# Side-chain edits in a minibinder against sulfide:quinone oxidoreductase

The target is a sulfide:quinone oxidoreductase from Gammaproteobacteria, possibly a single domain of it: MKLRSLSPALLVAGQLLPADLPALASLGVASVVCNRPDNEQPDQPDHLTMQSACAQAGMRFAYLPVVAGTISQDDVQQFCEMLEQLPAPVVAYCRTGTRSTSLWALAQVRTLGLTTDQVLSIAAGAGYDLSSLAPRLIRDAPSSPE

The starting design is a helical minibinder of 88 residues: SGEAERKAKKLLRLIDEAKTEKSLLEALEYLKNNKEMFFEPNGRLLLMLIAMNFEEKGWALGISKKAARKIYKDLNQIYADVIEHEQQ

The site combines a target strand and loop around S5, L6, S7 and P8, a second loop from L86 to P89, and helices bearing E84, L112 and I122. From the binder's helix 3, L47 and M48 rest against target P8, and M52 against target P89. From helix 4, R69 forms a salt bridge with target E84, and K73 lies against target L112. Binder Y79 covers target S5 through P8 and I122, and hydrogen-bonds to S5.

Every structure and outcome here is predicted by computation rather than measured.

## 1. Y72M

The first variant makes the edit Y72M in binder helix 4, and it ranks higher than the start. The tyrosine only grazes target L83 and Q108, and the methionine finds no lasting partner, so contacts do not explain the gain. A flexible chain may be easier to accommodate than a bulky ring. Y72M is carried forward.

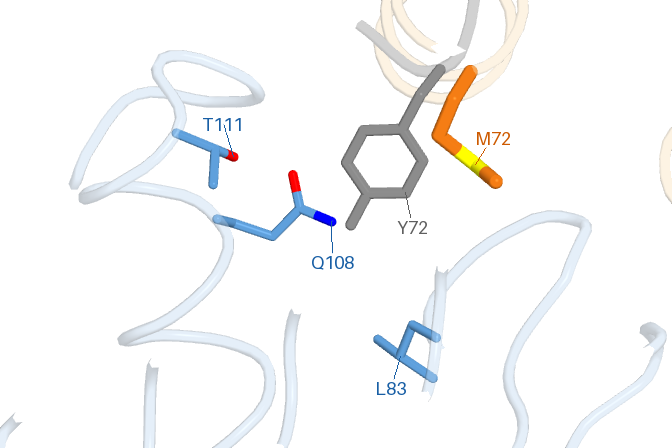
Y72M is shown near target L83, Q108 and T111, with the old side chain gray, the new one orange and target residues blue. In every panel, a dashed line is a polar contact in that particular model; the text follows the consensus of the predictions, so the two can differ.

## 2. A80G

A80G, in helix 4, brings a large predicted loss. The alanine makes only faint contact with target L114, Q118 and I122, yet with glycine the binder cannot be placed reliably. Glycine favors a flexible backbone, so it may destabilize the helix that presents binder Y79. Alanine stays.

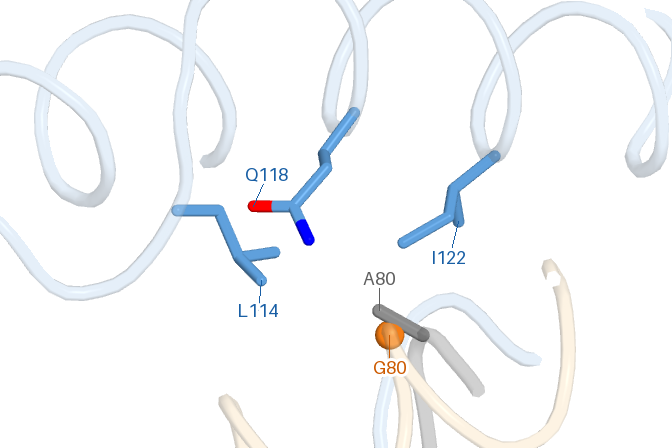
A80G is shown with target L114, Q118 and I122.

## 3. K73R and Y79W

Together, K73R and Y79W in helix 4 are predicted to be advantageous. Arginine does what lysine did, hydrogen-bonding to the backbone of target T111 and lying against L112. Tryptophan still covers target S5 through P8, but gives up the I122 contact and exchanges hydrogen bonding with S5 for a bond to the L6 backbone. Its broad ring may suit this strand, although the pair does not isolate either edit. Both are carried forward.

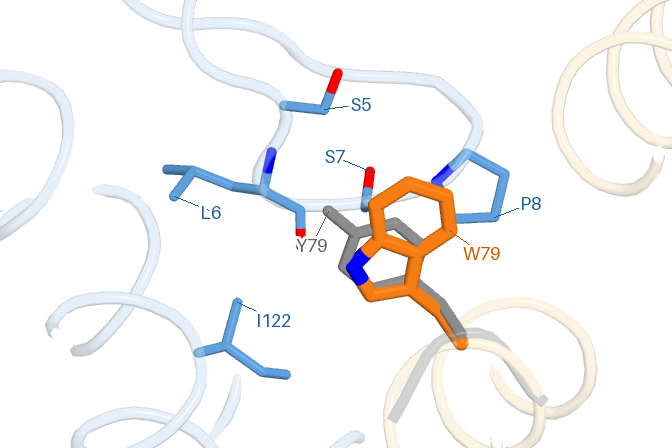
Y79W is shown beside target S5, L6, S7, P8 and I122.

## 4. M48I and W59F

With M48I and W59F in helix 3, the variant ranks about level with the best design so far. Isoleucine only brushes target S5 and P8, whereas methionine sits firmly against P8. Phenylalanine loses the tryptophan's light contact with target Q85, L86 and P87, and binder M52 leaves target P89. The thinner contacts do not explain the unchanged rank. Neither edit is kept.

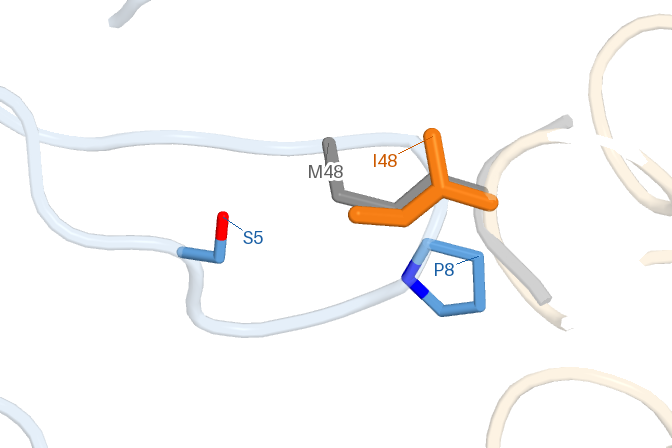
M48I is shown with target S5 and P8.

## 5. L47M

L47M, in helix 3, is predicted to be tolerated, with no real change in rank. Leucine rests against the ring of target P8, while methionine only skims it. A looser nonpolar contact seems to be enough here. The design keeps leucine.

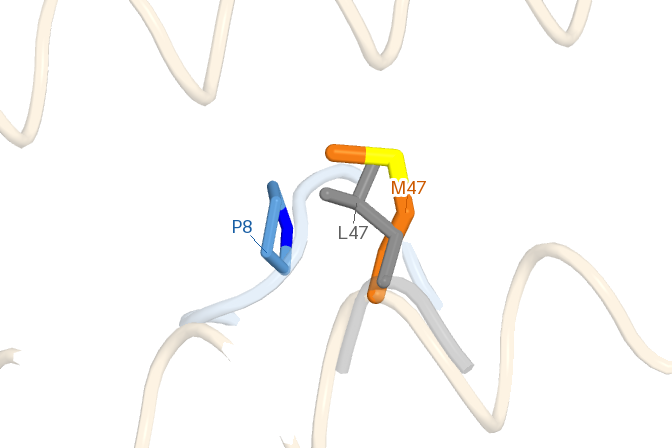
L47M is shown next to target P8.

## 6. M48V and Q77S

Combining M48V in helix 3 with Q77S in helix 4 ranks far lower. The short valine hardly reaches target P8. Serine retains a faint contact with target L114 but loses glutamine's light touch on G113 and Q118. Both new residues are also poorer helix formers, so either reach or helix stability could matter, and neither edit can be blamed alone. Both are dropped.

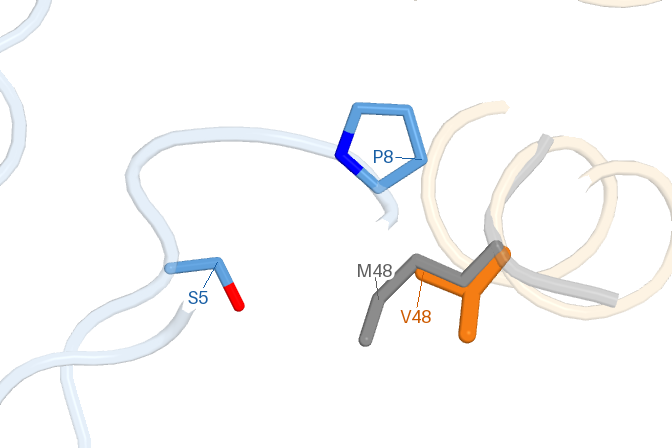
M48V is shown with target S5 and P8.

## 7. I83A

The helix 4 edit I83A is predicted to be damaging. Isoleucine meets target I122 in a hydrophobic contact that alanine's methyl group can scarcely maintain. The position probably needs enough nonpolar bulk to span the gap, and isoleucine is retained.

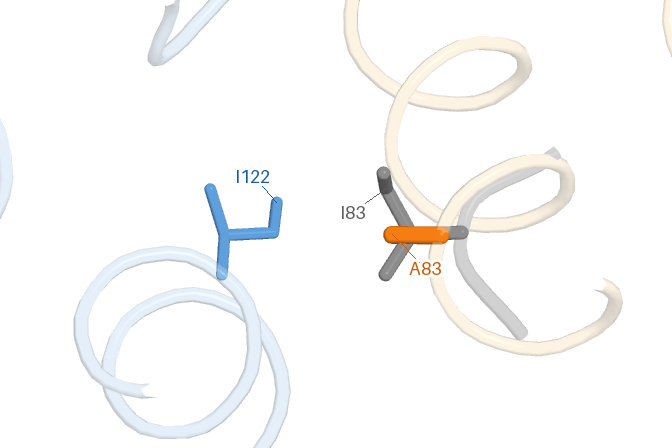
I83A is shown opposite target I122.

## 8. M52E

M52E, in helix 3, ranks lower than the best design so far. Methionine lies against target P89, while glutamate has no persistent contact with the target. A carboxylate is costly to remove from water and has little to gain from a proline ring, which may account for the loss. The edit is discarded.

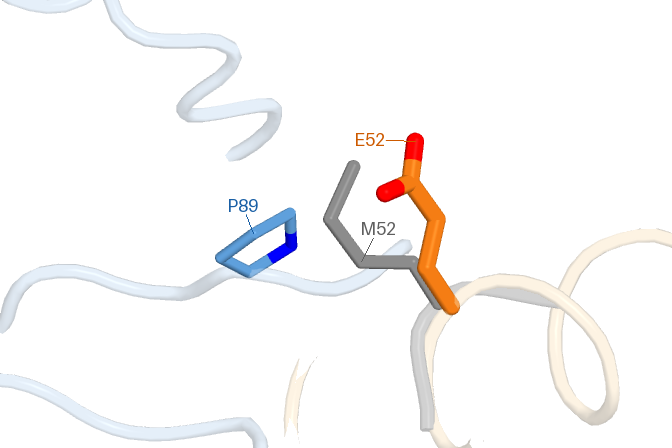
M52E is shown with target P89.

## 9. R69K

R69K, in helix 4, leaves the rank essentially unchanged. Lysine loses arginine's close packing with target E84 but preserves the salt bridge. This suggests that positive charge matters more here than the shape of the group carrying it. Arginine remains.

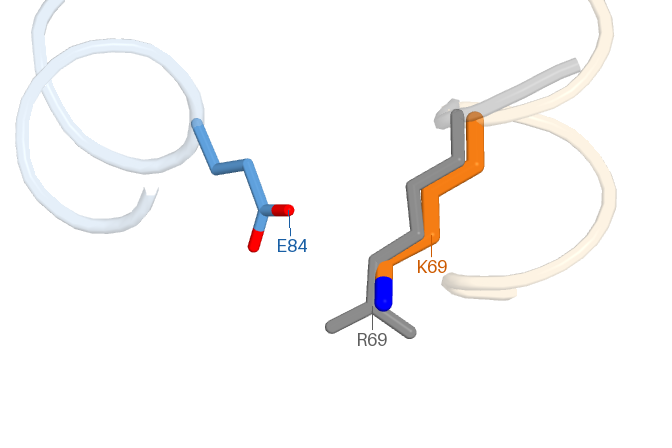
R69K is shown beside target E84.

## 10. R73A and L75N

The helix 4 pair R73A and L75N is predicted to be tolerated, ranking about the same. Alanine gives up the hydrogen bond to the target T111 backbone and the contact with L112. Asparagine, like leucine, only grazes target P8, and binder M52 loses target P89. The contacts of R73 therefore look dispensable, at least in this pairing. Neither edit is adopted.

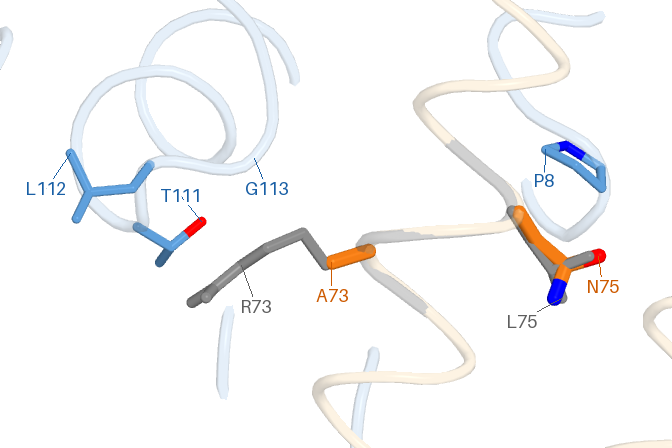
R73A and L75N are shown with target P8, T111, L112 and G113.

## 11. M37I

M37I, in helix 2, gives neither a predicted gain nor a loss. Neither side chain has a stable contact with the target, which fits a neutral exchange of hydrophobic residues away from the interface. Methionine stays.

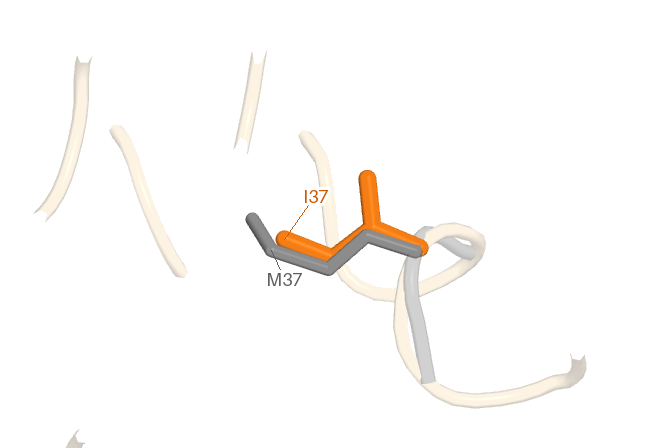
M37I is shown with no target residue close enough to be drawn.

## 12. M48F

M48F, in helix 3, is predicted to be severely damaging. Phenylalanine keeps the contact with target P8 and also reaches L11 and P89, so the contacts alone do not explain the result. A rigid ring may fit awkwardly where methionine can bend. Touching more of the target need not mean fitting it better, and the edit is dropped.

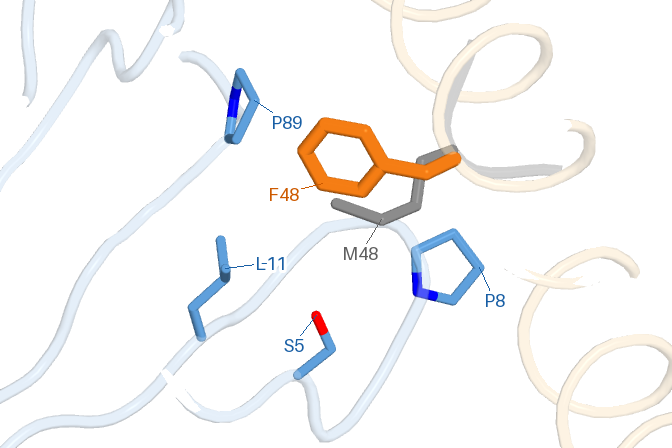
M48F is shown among target S5, P8, L11 and P89.

## 13. L75V

The variant with L75V in helix 4 ranks far lower. Valine sits more firmly against target P8 than leucine does, so lost contact at this position is not the explanation. Since asparagine is tolerated alongside R73A, the trouble may be valine's branching next to the backbone, which can crowd a helix. Leucine is retained.

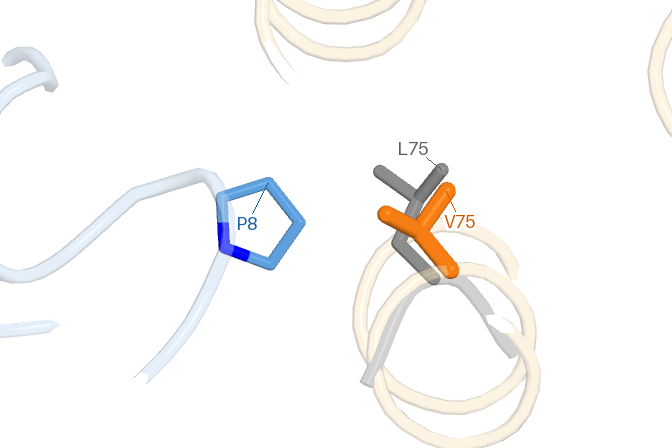
L75V is shown near target P8.

## 14. W79T

W79T, in helix 4, produces a large predicted loss. Tryptophan spans target S5 through P8 and hydrogen-bonds to the L6 backbone, whereas the threonine variant has no dependable bound arrangement. With tyrosine and tryptophan both accommodated here, a large aromatic ring appears to anchor the binder. Tryptophan stays.

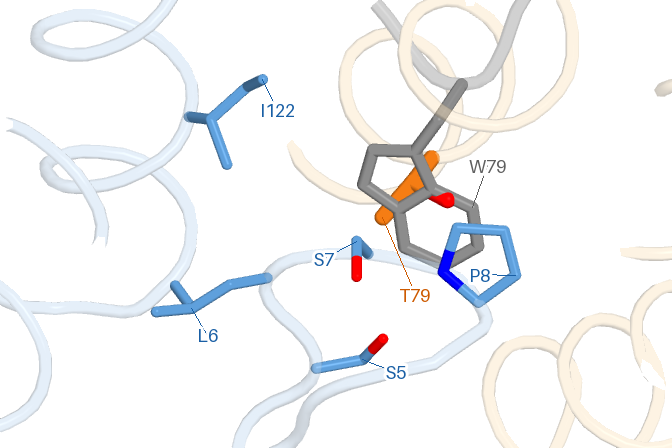
W79T is shown with target S5, L6, S7, P8 and I122.

## 15. E55Q

E55Q, in helix 3, produces a large predicted gain. Glutamate touches target A88 and hydrogen-bonds to its backbone. Glutamine bonds to the backbone of both L86 and A88 and rests against P87. An amide can donate as well as accept hydrogen bonds, which probably suits this loop better than a charged acceptor.

Elsewhere, binder R44 gains a hydrogen bond to target S5, binder W59 settles against target L86, and binder N76 meets target Q108. E55Q is carried forward.

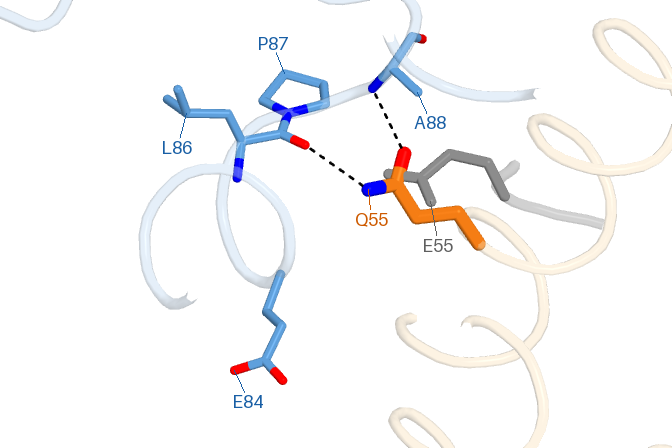
E55Q is shown beside target E84, L86, P87 and A88.

## 16. M48I

Made alone in the design that now carries Q55, M48I ranks lower. Methionine here reaches target P8 and L11, while isoleucine reaches only P8. The links from binder R44 to target S5 and from binder N76 to target Q108 also disappear. The same edit is neutral beside W59F in variant 4, so its cost seems to depend on the surrounding residues. It is not kept.

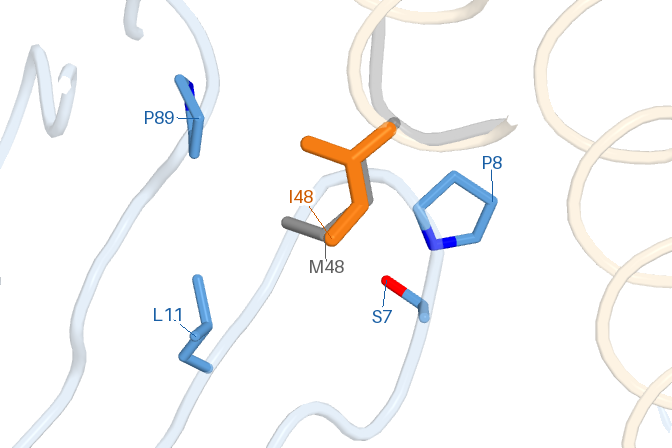
M48I is shown with target S7, P8, L11 and P89.

## 17. Q55W

Q55W, in helix 3, ranks far below the best design so far. Tryptophan leans on target A88 but loses the backbone hydrogen bonds to L86 and A88. Binder R44 and N76 again lose target S5 and Q108. Bulk apparently cannot replace a well-placed amide at this loop, and glutamine remains.

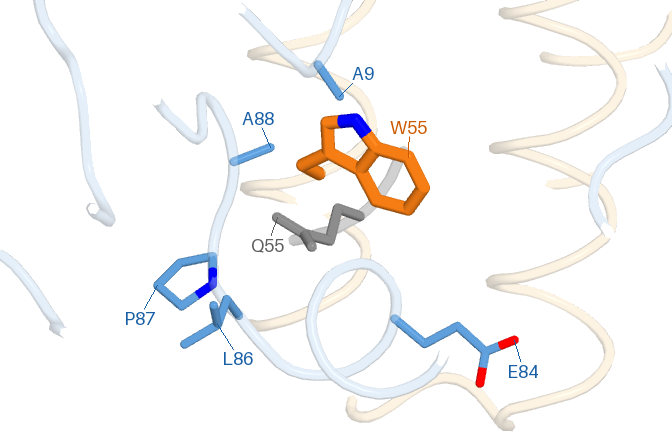
Q55W is shown with target A9, E84, L86, P87 and A88.

## 18. Q55I and K65H

Pairing Q55I in helix 3 with K65H in helix 4 is predicted to be highly damaging. The modelled complex is too uncertain for new contacts to be read. Isoleucine's side chain cannot make glutamine's hydrogen bonds to the target loop, while binder K65 has only a slight contact with target E84 to lose. Q55I is thus the likelier cause, though it is not isolated. Both edits are dropped.

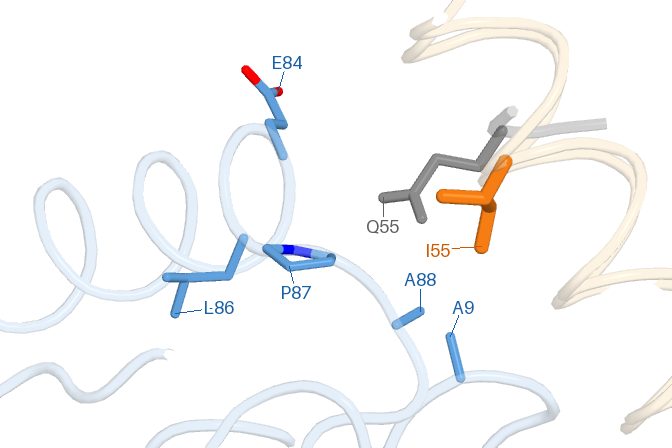
Q55I is shown with target A9, E84, L86, P87 and A88.

## 19. M48I and M52K

M48I and M52K, both in helix 3, together rank about level with the best design so far. Isoleucine keeps target P8, loses L11 and picks up P89, while lysine leaves P89 and just brushes A88. Because M48I alone ranks lower in this background, M52K appears to compensate, perhaps by letting isoleucine take over the P89 contact. Neither edit is kept.

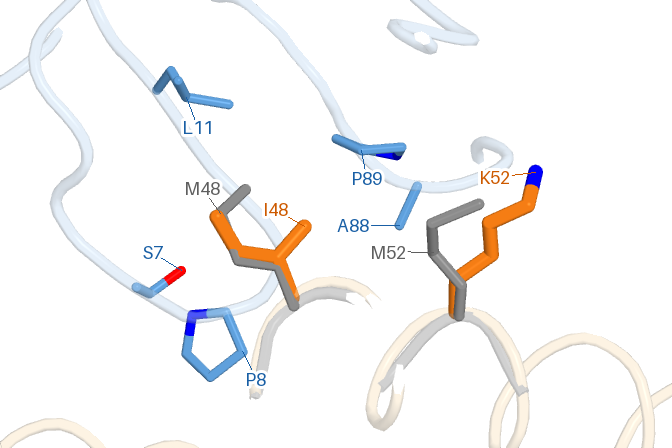
M48I and M52K are shown with target S7, P8, L11, A88 and P89.

## The best design overall

Variant 15 is the best of the series. It carries E55Q, Y72M, K73R and Y79W, ranks far higher than the start, and has a confidently predicted interface.

Its sequence is: SGEAERKAKKLLRLIDEAKTEKSLLEALEYLKNNKEMFFEPNGRLLLMLIAMNFQEKGWALGISKKAARKIMRDLNQIWADVIEHEQQ

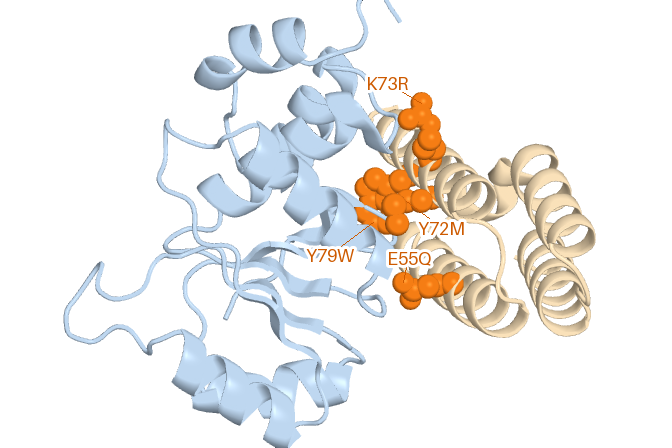
The whole final complex is shown with the target pale blue, the binder pale orange and the side chains that differ from the start as orange spheres.

## What this target wants from a binder

The predictions favor an interface built on binder helices 3 and 4, with the clearest preferences at positions 55 and 79. Glutamine at 55 pairs with the backbone of the target loop from L86 to A88. A large aromatic residue at 79, here tryptophan, covers target S5 through P8.

Around these, the predictions favor nonpolar side chains with enough reach: a flexible methionine at binder position 48 for target P8 and L11, methionine at 52 for target P89, and isoleucine at 83 for target I122. Binder position 47 accepts leucine or methionine, and 69 accepts arginine or lysine opposite target E84. Methionine is preferred to tyrosine at 72, and in the final model it lies against target E84 and L112. Binder R44, N76 and Q87 add hydrogen bonds, though no variant tests them, while W59 and R73 can each be replaced in a paired edit without a predicted loss.

In the binder, the predictions disfavor glutamate or tryptophan at 55, threonine at 79, phenylalanine at 48, glutamate at 52 and alanine at 83. Shorter branched residues at 48 are risky, with outcomes that depend on the accompanying edits. Valine at 75 and glycine at 80 are also best avoided, since even positions that hardly touch the target can bring large predicted losses.